Researcher: How can a helical binder grip exposed strands and loops where greasy side chains lie among charged ones? The target is Immunity protein 35 from Streptosporangium subroseum, or possibly one domain of it, and the design is an 80-residue minibinder.

Target: MMIEARRAEYMRVIEIRATGCEGHAIVVSEYDWYGFLANIKGDLYEPHFGSDDRVFVTIGRGTLSSVETDPESWQFFVSAVKATLFDNLPEPLESWQNARTLKELGQQRMRRLWRAPDTR

Starting design: SKEDQLLNALNELIAAGIVSPKQEKKLRKIIKKIVGSSLLRQFFFAQARVVLHENTNEGVDEMIEALEIYVEIDEAEKAQ

Predicted structure:
């Protein structure tokens, strides 16, 4: 169950979910989101590990619910965060983004820079 | 209660001194419309934290405008 995030269309908040947990997302301010990413990069965040390979991720204070994932998906997300893939989520109206899609987007952007450099 | 949690968030905005009486009336109306939606309550709480962080009256207007759009979307989906 990969962790996915997207920018909300009309406010400066981030929606977060795990794939396969349809209808359940958490919503956090972008300030809490960037703080969460920074804590992961600094190895200052640990999720709650439950029984049966359950991982519960809580973002920000006063969050009403958690994102449930698994240890492999959590480590994949942590690696992607440390690789800065989640630092610049695309504009609103884009589909949900996970570590795989953000990695592909970054690779496409790098190829464009080499083939057709900005006139600046 | 769910409504009390939303009213507490509104009271934090009011205590910050950035909410006009007209804006308060609009936010109280929004609260009654969203109390039954876990997702819309989360949008309310998250955006309230943004507005508190930025601490501006204009941010409260932006919050109201955005929430009204999300309420309209939610109402349209329920009517289907």
């Amino acid at each position: 169950m990969m962790i996915e995030a997207r920018r909300a269309e009309y406010m400066r908040v981030i929606e977060i979910r795990a794939t396969g947990c349809e209808g359940h997302a958490i919503v956090v301010s972008e300030y809490d989101w960037y703080g969460f990413l920074a804590n992961i990069k600094g190895d200052l965040y640990e999720p709650h590990f439950g029984s049966d390979d359950r991982v519960f991720v809580t973002i920000g204070r006063g969050t009403l619910s958690s994102v449930e994932t698994d240890p492999e998906s959590w480590q994949f997300f942590v690696s992607a965060v440390k690789a800065t893939l989640f630092d610049n989520l695309p504009e609103p109206l884009e589909s949900w983004q996970n570590a795989r899609t953000l990695k592909e987007l970054g690779q496409q952007r790098m190829r464009r820079l080499w083939r057709a450099p900005d006139t600046r | 209660s769910k409504e009390d949690q939303l009213l507490n968030a509104l009271n934090e905005l009011i205590a910050a001194g950035i909410v006009s009486p007209k804006q308060e009336k609009k936010l109280r109306k929004i609260i009654k419309k969203i109390v039954g939606s876990s997702l819309l309550r989360q949008f309310f709480f998250a955006q309230a934290r943004v507005v508190l962080h930025e601490n501006t009256n204009e941010g409260v207007d932006e919050m109201i405008e955005a929430l009204e759009i999300y309420v309209e979307i939610d109402e349209a989906e329920k009517a289907q």

Modeller: It has to cover nonpolar surface while giving nearby polar groups partners. Every structure and outcome here is predicted, and none comes from measurement.

Researcher: The first step gives the binder valine in place of Ile18, a loop residue without steady target contact, and serine in place of Gln42, which lies against target Ile26 and Val27 and hydrogen-bonds to the backbone of Ala25 and Val27. What happens?

Modeller: It ranks better and becomes the working design. Ser42, in helix 3, touches only target Val27, and Val18 stays clear. Elsewhere, binder Glu62 gains a salt bridge to target Arg12, while binder Arg49 loses one to target Asp32. Neither substitution can be credited alone.

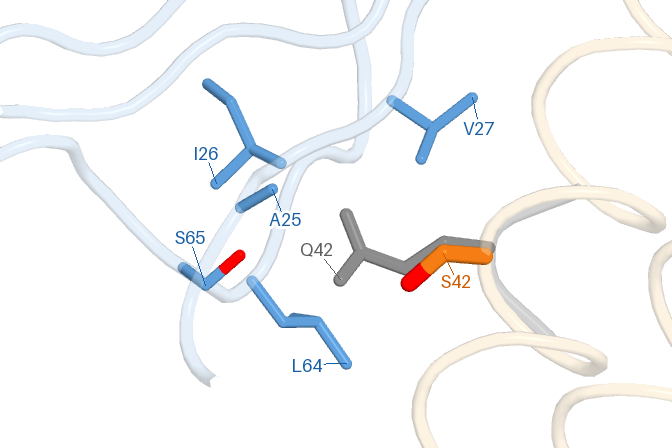
Serine in place of Gln42 near target Ala25, Ile26 and Val27, with the old side chain gray, the new orange and target residues blue. In every panel, a dashed line is a polar contact in that particular model; only those that persist from model to model count as bonds in the text.

Researcher: What about tyrosine in place of both Lys2, away from the interface, and His53, which rests on target Tyr31?

Modeller: Predicted binding is essentially unchanged, so neither is kept. Tyr53 adds a hydrogen bond to target Asp32, perhaps worth little when water competes for it.

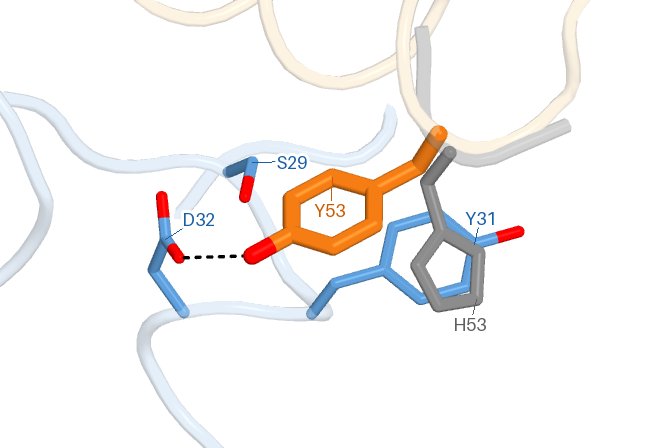
Tyrosine in place of His53, near target Tyr31 and Asp32.

Researcher: And methionine in place of Gln47, which touches target Met11?

Modeller: This is predicted to be beneficial and joins the working design. Met47 reaches target Val13 as well as Met11, and a flexible nonpolar chain probably suits that patch better than an amide.

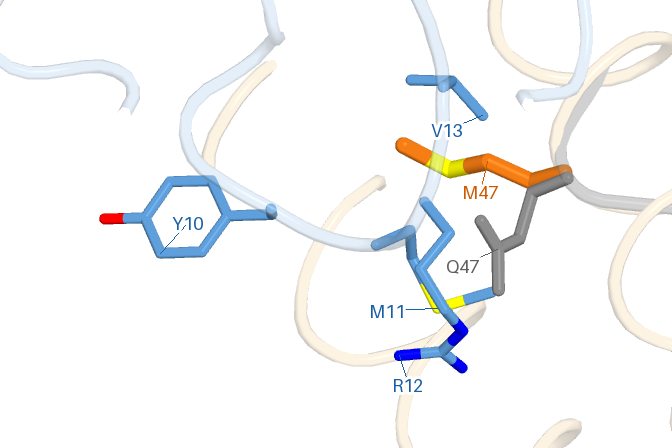
Methionine in place of Gln47, near target Met11 and Val13.

Researcher: In helix 1, glutamate in place of Gln5, which leans on target Leu64?

Modeller: It ranks far worse. Glu5 only grazes target Thr63, and binder Ser42 loses a recently gained hydrogen bond to the target's Val27 backbone. A charge may be costly beside leucine.

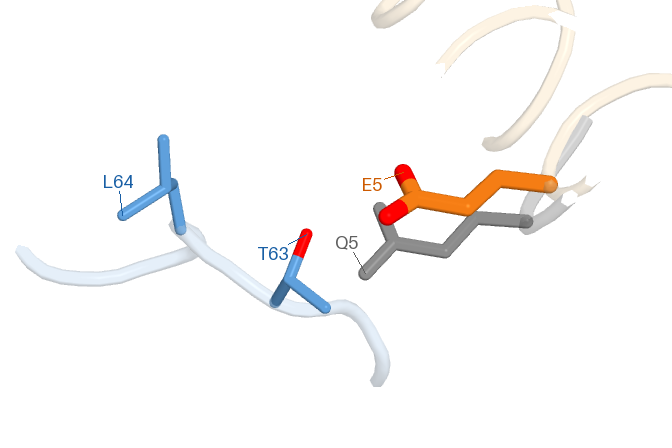
Glutamate in place of Gln5, near target Thr63 and Leu64.

Researcher: Phenylalanine in place of Val51, which just brushes target Met11?

Modeller: Predicted binding is greatly reduced, and the binder has no reliable placement. The ring may not fit, but there are no dependable contacts to judge from.

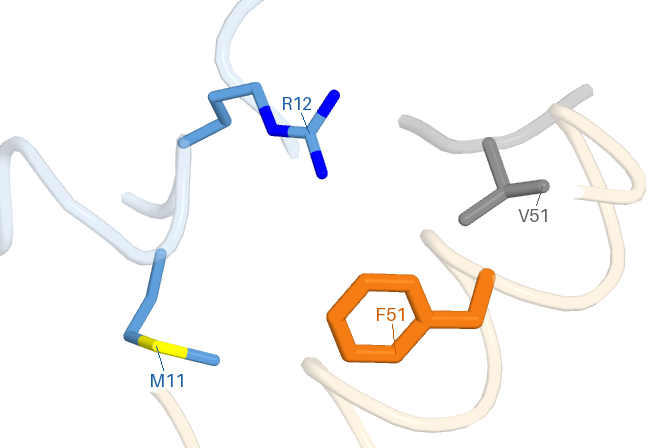
Phenylalanine in place of Val51, near target Met11 and Arg12.

Researcher: Glutamine in place of Phe43, which covers target Val13, Glu15 and Val27, with tryptophan in place of Gly59, which grazes target Met11?

Modeller: The pair is predicted to be strongly deleterious, leaving the docking uncertain. Lost aromatic cover or crowding by tryptophan could each be responsible.

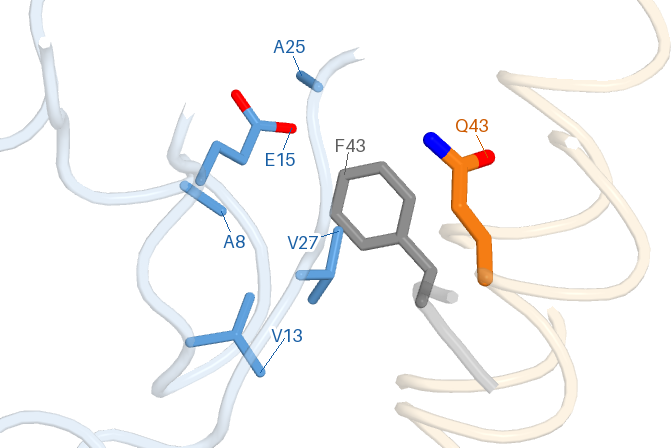
Glutamine in place of Phe43, near target Val13, Glu15 and Val27.

Researcher: Tyrosine in place of that same Phe43, and also of His53, beside target Tyr31?

Modeller: This ranks better, and both enter the working design. Tyr43 keeps the ring's packing and hydrogen-bonds to target Glu15, while Tyr53 bonds to target Asp32. Binder Ser42 also gains a bond to the target's Leu64 backbone. Since Tyr53 made no evident difference earlier, Tyr43 is the likelier contributor.

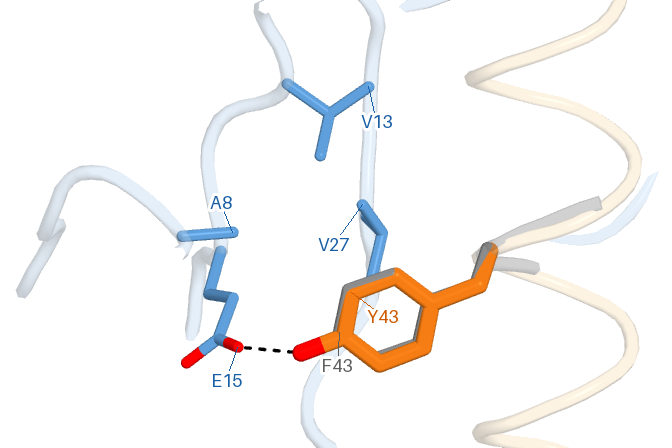
Tyrosine in place of Phe43, near target Val13, Glu15 and Val27.

Researcher: Tyrosine in place of Met47, on target Met11 and Val13, with isoleucine in place of Gly59, at the edge of Met11?

Modeller: Predicted binding is sharply reduced. Tyr47 keeps both partners and Ile59 meets target Met11, but binder Gln5 and Ser42 lose touch with target Thr63 and Leu64, respectively. Added bulk may tilt the binder.

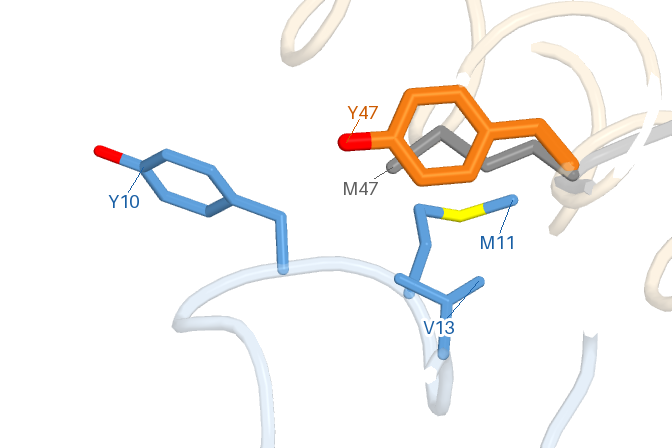
Tyrosine in place of Met47, near target Met11 and Val13.

Researcher: Glutamate in place of Asn8, which has no lasting target contact, and histidine in place of Tyr53, which meets target Tyr31 and Asp32?

Modeller: The step is predicted to be neutral, so the working design stands. His53 retains only the Tyr31 contact, suggesting the Asp32 hydrogen bond is dispensable.

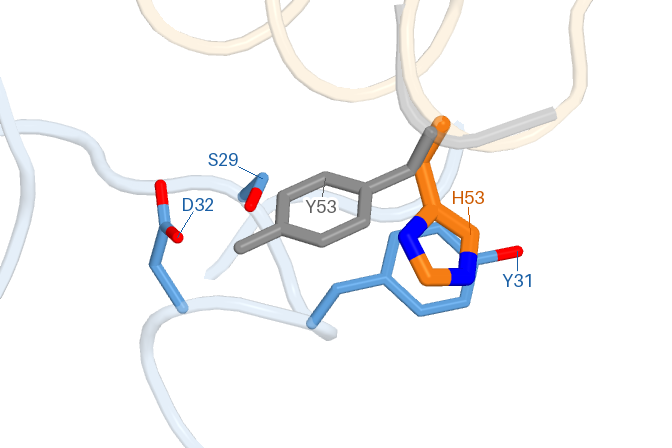
Histidine in place of Tyr53, near target Tyr31 and Asp32.

Researcher: Valine in place of Glu54 and leucine in place of Glu62? Both glutamates pair with target Arg12; Glu54 also hydrogen-bonds to target Tyr31, and Glu62 touches target Met11.

Modeller: That ranks much worse. The binder shifts, and the new side chains merely skim target Tyr31 and Met11. Leaving Arg12 without its acidic partners is a plausible cause.

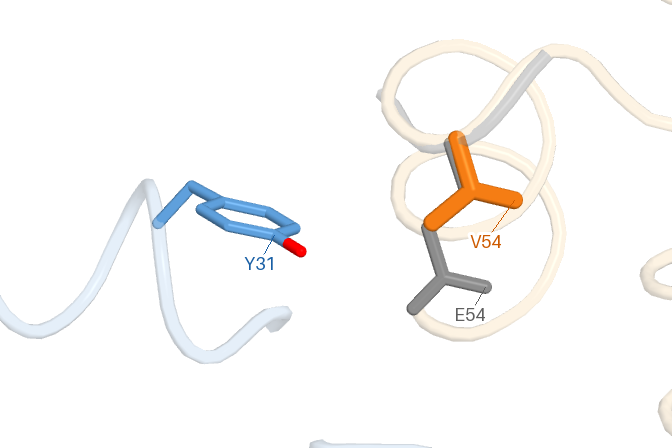
Valine in place of Glu54 near target Tyr31, with the old binder laid onto the new pose.

Researcher: Alanine in place of Ser42, bonded to the backbone of target Val27 and Leu64, and glutamine in place of Phe45, which lies on target Thr63 and Leu64?

Modeller: Predicted binding is heavily reduced. Ala42 still touches Val27 but has no hydroxyl for those bonds, and Gln45 makes no steady contact. Either loss could loosen the grip on that target loop.

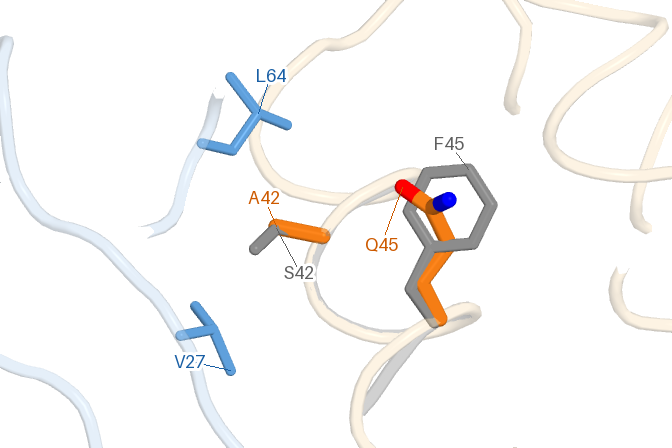
Alanine in place of Ser42 and glutamine in place of Phe45 near target Val27 and Leu64, with the old binder laid onto the new pose.

Researcher: Threonine alone in place of Glu62, the helix 4 partner of target Met11 and Arg12?

Modeller: It ranks worse. Thr62 keeps Met11 but cannot form the salt bridge, which suggests that the charge matters.

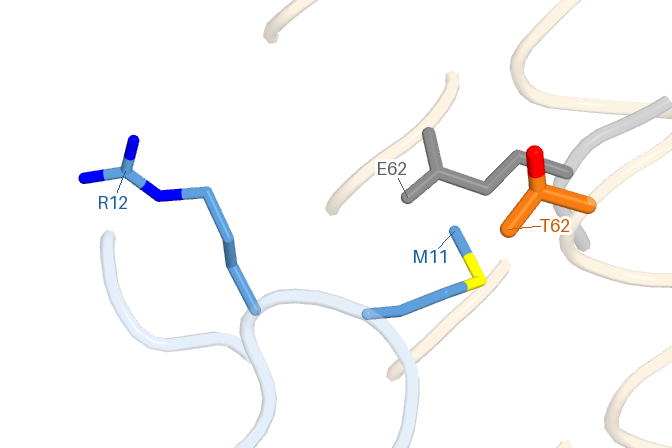
Threonine in place of Glu62, near target Met11 and Arg12.

Researcher: Methionine in place of that Glu62, plus leucine in place of Tyr43, which spans target Val13, Glu15 and Val27?

Modeller: Together they are predicted to be highly deleterious. The binder moves, with Leu43 reaching only target Val27 and Met62 only target Met11. Losing the ring probably compounds the missing salt bridge.

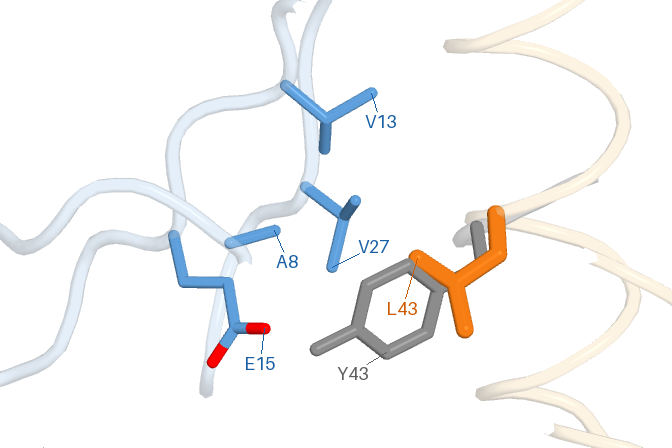
Leucine in place of Tyr43, near target Val13, Glu15 and Val27.

Researcher: Glutamine in place of Ser42, on target Val27 and Leu64, and aspartate in place of Arg49, which pairs with target Asp32 but sits near target Arg61?

Modeller: Predicted binding is reduced. Gln42 recovers its original contacts but misses Leu64. Asp49 pairs with Arg61 and now faces a like charge in Asp32, apparently trading one repulsion for another. The two effects cannot be separated.

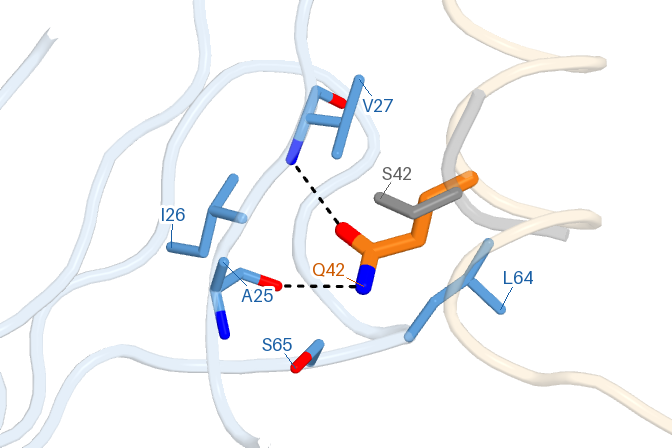
Glutamine in place of Ser42, near target Ala25, Val27 and Leu64.

Researcher: Threonine in place of Gln5, touching target Thr63, and serine in place of Phe45, covering target Thr63 and Leu64?

Modeller: The design ranks far worse. Neither new residue holds on to the target, and binder Ser42 loses its backbone bonds. The shorter side chains probably cannot reach that loop.

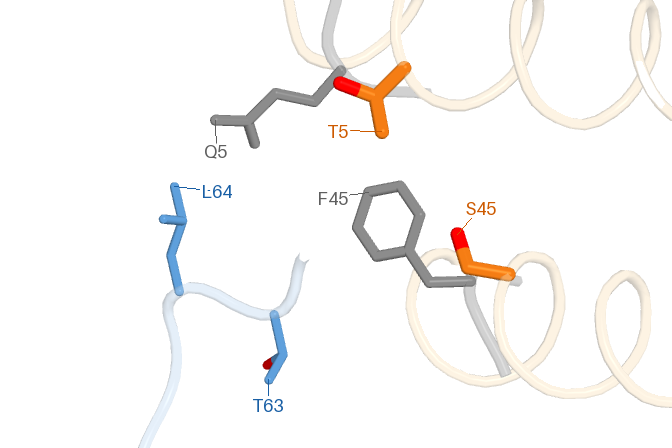
Serine in place of Phe45 and threonine in place of Gln5, near target Thr63 and Leu64.

Researcher: Phenylalanine in place of Met47, on target Met11 and Val13, with histidine in place of Tyr53, on target Tyr31 and Asp32?

Modeller: Predicted binding is about unchanged, and neither is adopted. Phe47 keeps the same partners, while His53 touches only Tyr31. A ring seems tolerated at 47, so the earlier loss with Tyr47 may reflect its hydroxyl or the accompanying Ile59.

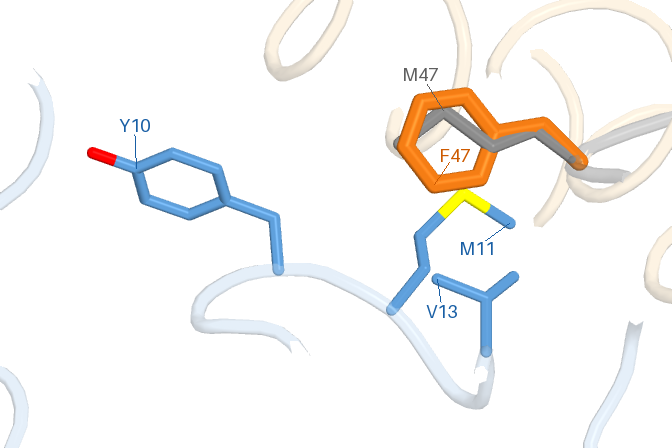
Phenylalanine in place of Met47 near target Met11 and Val13, with the old binder laid onto the new pose.

Researcher: Which design is best overall?

Modeller: The one carrying Val18, Ser42, Tyr43, Met47 and Tyr53. It ranks far better than the start, with a confidently predicted interface.

Final design: SKEDQLLNALNELIAAGVVSPKQEKKLRKIIKKIVGSSLLRSYFFAMARVVLYENTNEGVDEMIEALEIYVEIDEAEKAQ

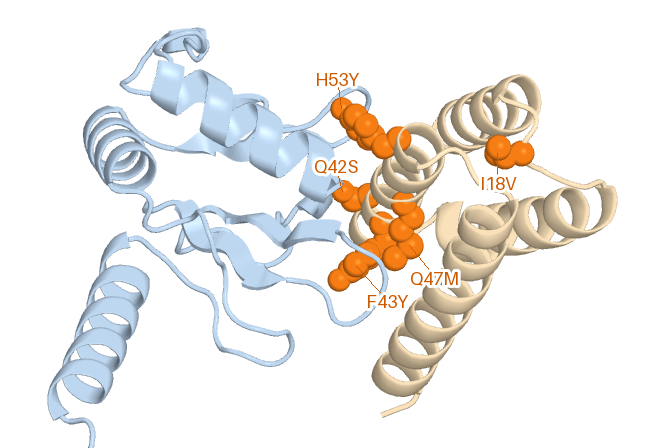
The final complex, with the target pale blue, the binder pale orange and side chains that differ from the start as orange spheres.

Researcher: What does this target want from a binder?

Modeller: The predictions favor nonpolar cover, mainly from helix 3, edged with matched polar groups. Target Met11 and Val13 suit methionine or phenylalanine at binder position 47, and target Val13, Glu15 and Val27 suit an aromatic at 43, probably best tyrosine. Binder Gln5, Ser42 and Phe45 hold the target's Thr63 and Leu64 loop, while binder Glu54 and Glu62 complement target Arg12. Position 53 accepts histidine or tyrosine.

They disfavor glutamate at 5, phenylalanine at 51 and losing the acid at 62. Bulk at 59, aspartate at 49 and losing the rings at 43 or 45 also look risky, though those appear only alongside other substitutions.